Biochemist: The target is a DUF2141 domain-containing protein from Bacteroidota: MTSIKTTYNKNSKTLLLSFVILFFSFFSYAQESNTYNVTVTINNVKNSNGVVLLGLHNNTTFMKTKALKNVKSKIEDNKIHITFKDVKPGDYAIMAVHDENENNRMDFDSSGMPKESYGMSNNPMSYGPPQYGDAKFTVTDKDLKLNIRF

The starting minibinder is: QLPSPEEREEIVKWLKEQLKNLDKITNPELKPQKEEAKRKIKRLLKNPPNISYAQFAGLFAFLLGIYFLWSSADDDDDDDDDDDDDD

Structural biologist: All the structures and binding changes here are computed predictions, not measurements.

Biochemist: Does predicted binding survive F62E intact?

Structural biologist: Yes, intact. Binder F62 lies against target F108, which glutamate only grazes, so that aromatic contact seems dispensable. The starting design remains our template, replaced only when a candidate improves on it.

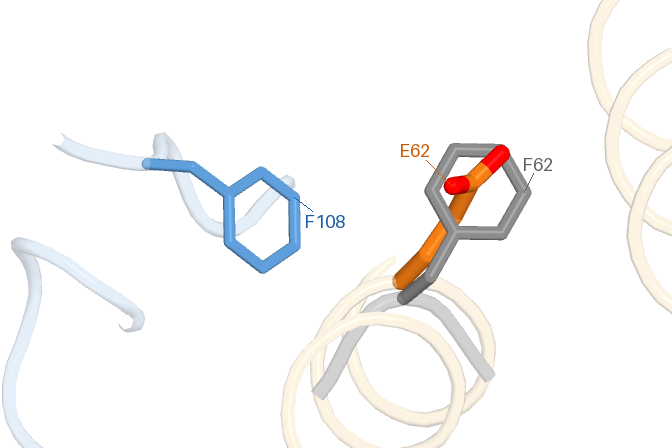
Binder F62E beside target F108, with the old side chain gray, the new one orange and target residues blue. The close-ups each come from a single predicted structure, whose polar contacts are dashed; some don't hold up in repeat predictions, and the text doesn't count them.

Biochemist: Where does Q18I/Y53V/D85I stand relative to the template?

Structural biologist: Far behind in predicted binding. Isoleucine cannot replace binder Q18's hydrogen bond to the target's M63 backbone. Binder V53 still meets target Y127, and position 85 had little contact to lose. The binder also shifts, breaking hydrogen bonds from its N21 and S72. These polar losses may matter, but no substitution is isolated.

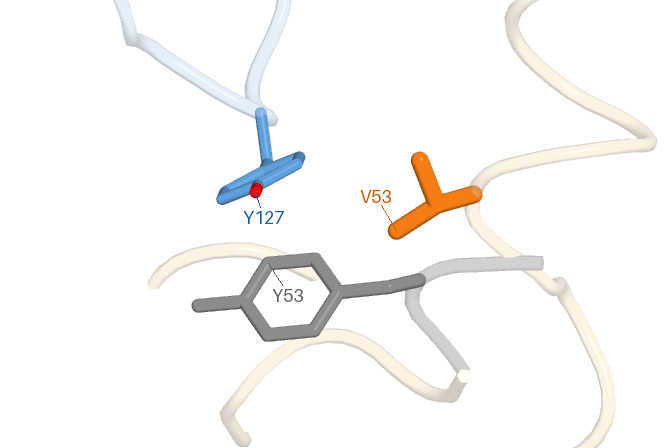
Binder Y53V beside target Y127.

Biochemist: Assume F60S/Y67G/D74Q is introduced. Is binding predicted to drop?

Structural biologist: Yes, it is. Binder F60 covers target M63, M95, Y118 and P130, while serine reaches only P130. Glycine gives up binder Y67's contacts with target M63 through T65, and neutral Q74 loses the salt bridge to target K66. Any of these could contribute.

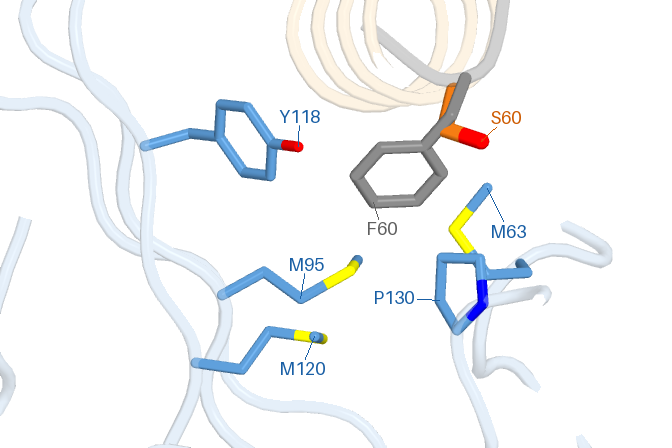
Binder F60S among target M63, M95, Y118 and P130.

Biochemist: Would W14F hurt the binder's grip?

Structural biologist: No, it is expected to hold about steady. Phenylalanine meets the same target residues, M63, P129 and P130, so a smaller ring apparently suffices. The template keeps W14.

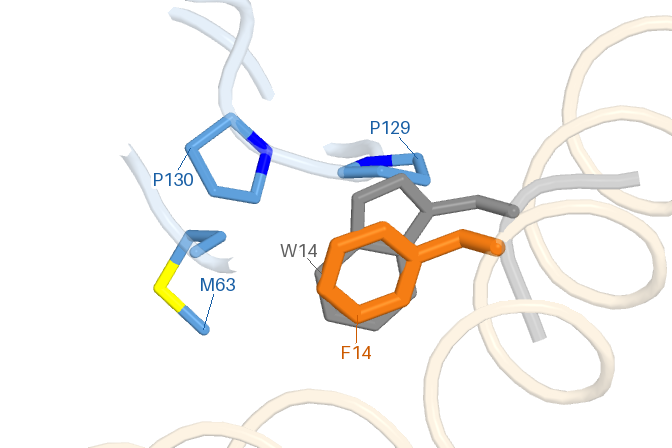
Binder W14F beside target M63, P129 and P130.

Biochemist: Does binding survive L64I?

Structural biologist: Yes, it is predicted to stay about level. Binder I64 adds target V97 to the contacts with M95 and Y118, but the binder shifts and trades contacts elsewhere, including its F68's contact with that same valine. Gains and losses may cancel, and L64 stays.

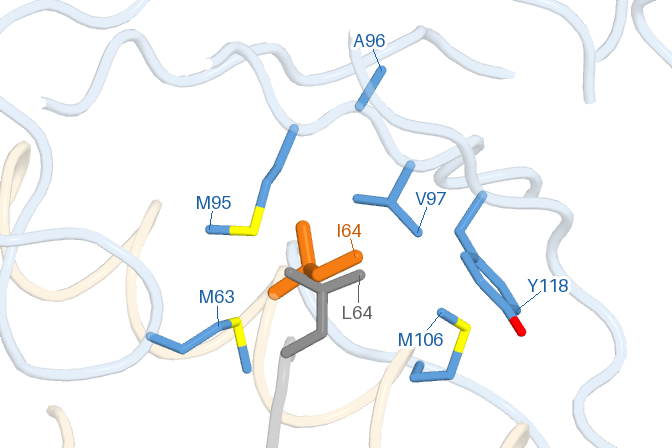
Binder L64I among target M95, V97 and Y118.

Biochemist: How does F62G/F68W/S71G compare with the template?

Structural biologist: It is predicted to be ahead, and becomes the template. Binder F68 sat against target L53, L54, G55, M95 and V97. In a shifted pose, W68 lies along target strand residues L53, L54 and N70 through K72, hydrogen bonding to the L54 and V71 backbones. Tryptophan offers a broader ring and an NH donor, which may help. But both glycines, though they make little contact, could enable the shift, and S71G removes a hydrogen bond to target A67.

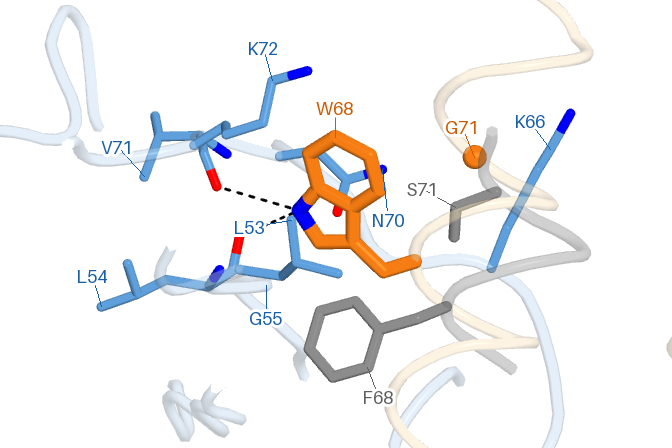
Binder F68W and S71G near target L53, L54, K66 and N70 through K72.

Biochemist: Suppose E7Q/F56L goes in. Does predicted binding fall?

Structural biologist: No, it rises, and both substitutions carry forward. Binder position 7 has no lasting target contact either way. Leucine lets go of target G128 and P129, and binder F60 takes them over while leaving target M63 and M120. That rearrangement might help, but the contacts don't clearly explain the gain.

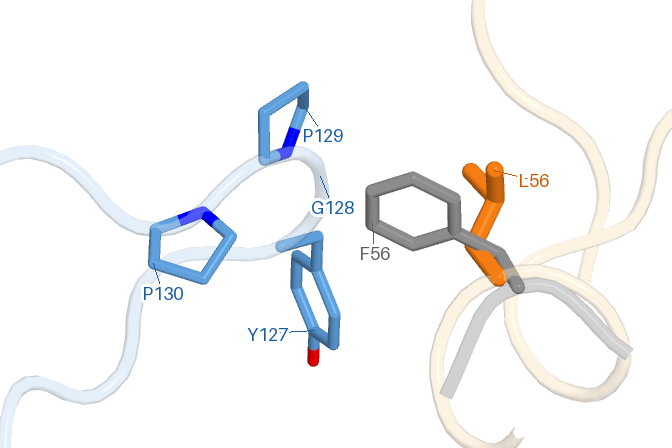
Binder F56L beside target Y127 through P130.

Biochemist: Would L59S loosen the grip?

Structural biologist: Yes, predicted binding weakens greatly. Binder L59 rests on target F108, whereas the small, polar serine only brushes target M113 and P114. The pose shifts, and the binder's Q33 and E36 lose target R105 and F108. Leucine's hydrophobic contact probably steadies this side of the interface.

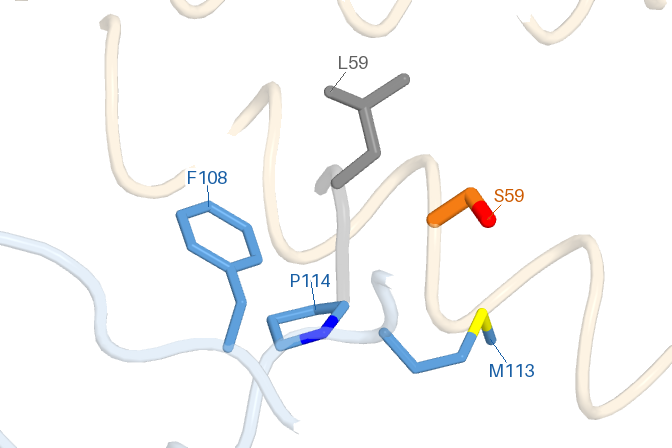
Binder L59S near target F108, M113 and P114.

Biochemist: Does binding come through P32E/W68E/W70V intact?

Structural biologist: No, it is predicted to weaken sharply, with a different pose. Binder E68 abandons tryptophan's strand site for target K66, while V70 moves from target T65 and K66 onto L53, L54, M95 and V97. Binder position 32 loses only a glancing contact with target R105. With so much rearranged, the cause is uncertain.

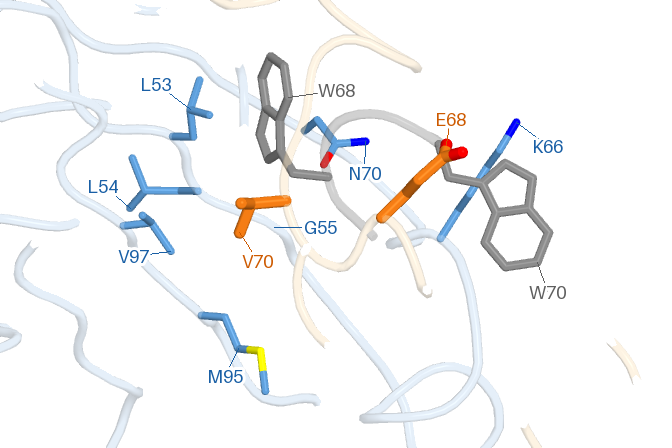
Binder W68E and W70V with target L53, L54, K66, M95 and V97.

Biochemist: Where does the E36N/K40R candidate stand?

Structural biologist: About level with the template in the prediction. Both positions, on the binder's second helix, face target F108. Arginine preserves lysine's contact, while the shorter asparagine mostly loses glutamate's, apparently at little cost. Neither is kept.

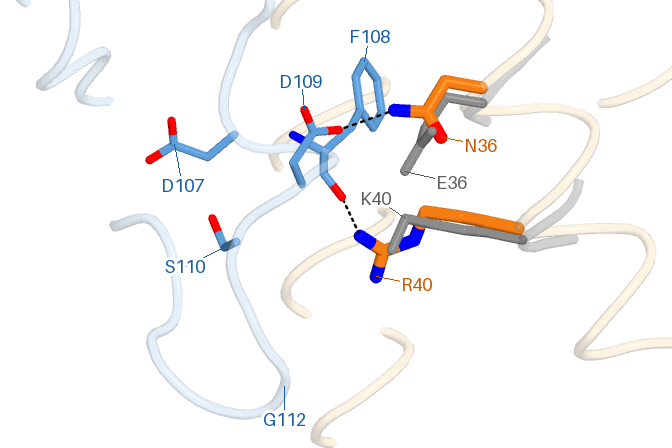
Binder E36N and K40R near target F108 and its neighbors.

Biochemist: Assume A57V/F60L/L69A is introduced. Is binding expected to drop?

Structural biologist: No, it should stay about level, leaving the template unchanged. Binder V57 sits more fully against target P114 and Y118. Binder L60 keeps target Y118 and P130 but exchanges G128 and P129 for M63, and binder A69 loses target N104. These changes may offset one another.

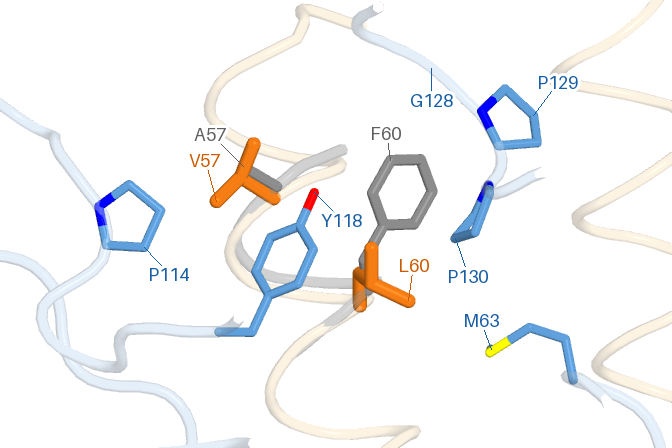
Binder A57V and F60L among target M63, P114, Y118 and G128 through P130.

Biochemist: Would G62V/W68F hurt the binder's hold?

Structural biologist: Yes, modelled binding weakens. Binder V62 gains packing against target M106 and F108, but binder F68 loses target K72 and the hydrogen bonds to L54, V71 and N70. That suggests polar contacts matter at 68, although valine could share the blame.

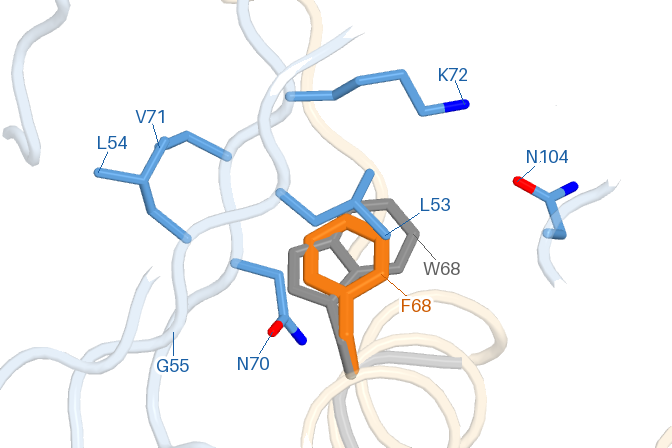
Binder W68F beside target L53, L54 and N70 through K72.

Biochemist: Does binding withstand G58L/L64W?

Structural biologist: No, it is predicted to be far weaker. Binder L58 reaches target P114, and binder W64 loses target V97 while spreading onto G119, M120 and P130. More contact need not mean a better fit, and either larger side chain may crowd the interface.

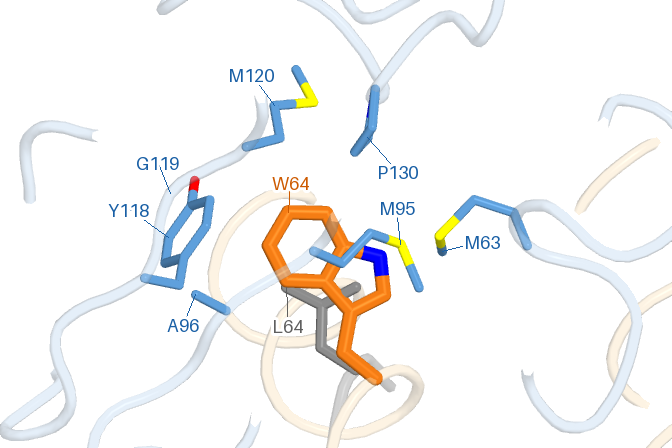
Binder L64W among target M63, M95, Y118, M120 and P130.

Biochemist: Where does Q33Y/K40L/A61Y land relative to the template?

Structural biologist: Behind it, by prediction. Binder position 33 moves from target R105 to N104, and L40 loses target F108. Where binder A61 touched only target Y118, tyrosine also reaches V97, E116 and S117, and hydrogen bonds to H98 and E116. Its bulk may fit poorly, or the second helix's losses may outweigh those additions.

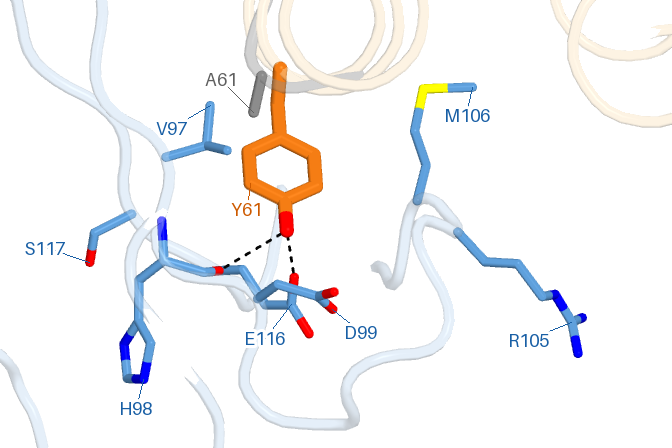
Binder A61Y near target V97, H98, E116 and S117.

Biochemist: Suppose L64I goes into the current template. Does predicted binding drop?

Structural biologist: No, it rises, and I64 is kept. The binder's isoleucine retains target M95, V97 and Y118 while releasing M63. Since this substitution was neutral earlier, its branched shape may suit the pose that the intervening substitutions produced. The contacts alone don't explain it.

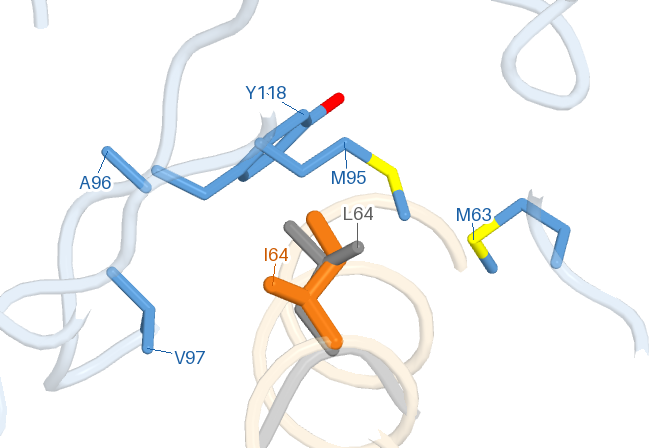
Binder L64I with target M63, M95, V97 and Y118.

Biochemist: Would W68E/S72L weaken the grip?

Structural biologist: No, it is predicted to hold about steady, so the template stands. Binder E68 loses much of tryptophan's packing but hydrogen bonds to target H57, N70 and the G55 backbone. Binder L72 settles against target N70, and binder Y67 regains a hydrogen bond to target M63. Together these may compensate for the missing ring.

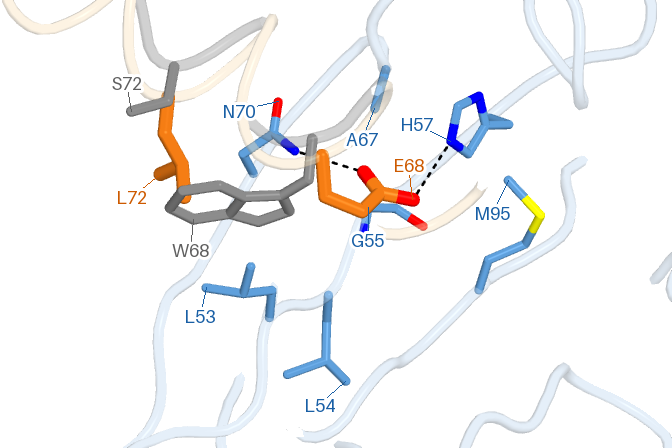
Binder W68E and S72L near target L54, G55, H57 and N70.

Biochemist: Does binding survive N21V/W68E/W70V intact?

Structural biologist: No, predicted binding falls steeply, and the pose shifts. Binder E68 again bonds to target G55, H57 and N70, but V21 loses the hydrogen bond to target M63's backbone, and V70 loses target T65. Because glutamate was tolerated alongside L72, suspicion falls on the valines or on that leucine's absence.

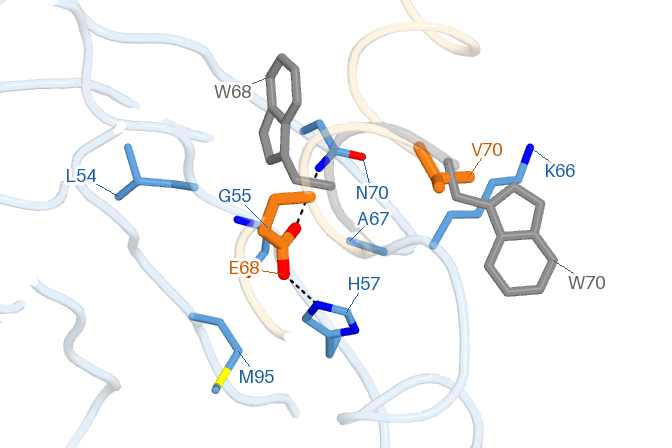
Binder W68E and W70V near target G55, H57, K66 and N70.

Biochemist: Which design is best overall?

Structural biologist: The one carrying E7Q/F56L/F62G/L64I/F68W/S71G. It is predicted to bind far better than the start, with a confidently modelled interface: QLPSPEQREEIVKWLKEQLKNLDKITNPELKPQKEEAKRKIKRLLKNPPNISYAQLAGLFAGLIGIYWLWGSADDDDDDDDDDDDDD

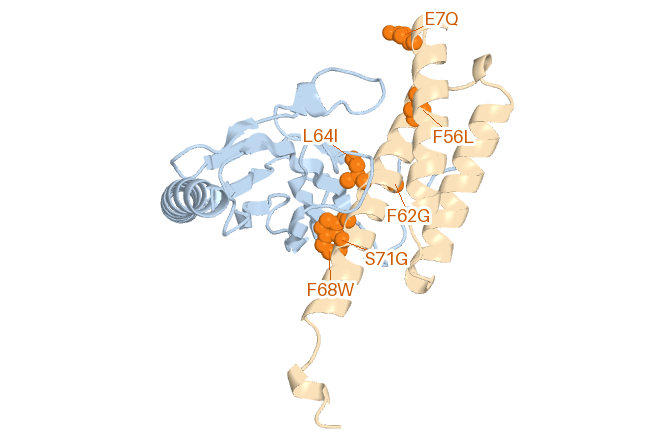
The final complex, with the target pale blue, the binder pale orange and side chains that differ from the start as orange spheres.

Biochemist: What does this target want from a binder?

Structural biologist: The predictions favor a largely hydrophobic third helix laid across the target's strands and loops. Binder L59 against target F108 has the clearest individual support. Position 64 suits a medium aliphatic residue against target M95, V97 and Y118, preferably isoleucine in the final setting, and position 60 a sizeable hydrophobic one near target Y118 and P130. Position 68 seems to favor hydrogen bonding, from tryptophan or from glutamate accompanied by L72.

Around that core, the favored designs keep binder Q18 and N21 bonded to target M63's backbone, and an aromatic ring at 14 against target P129 and P130. They also keep binder Y67 and W70 along the target's M63 to K66 loop, and binder D74 paired with target K66, though much of this evidence comes from combined substitutions.

The predictions argue against serine at binder position 59 and, less directly, against added bulk at 58, 61 or 64, or stripping away the rings and hydrogen bonds that hold the target's M63 loop.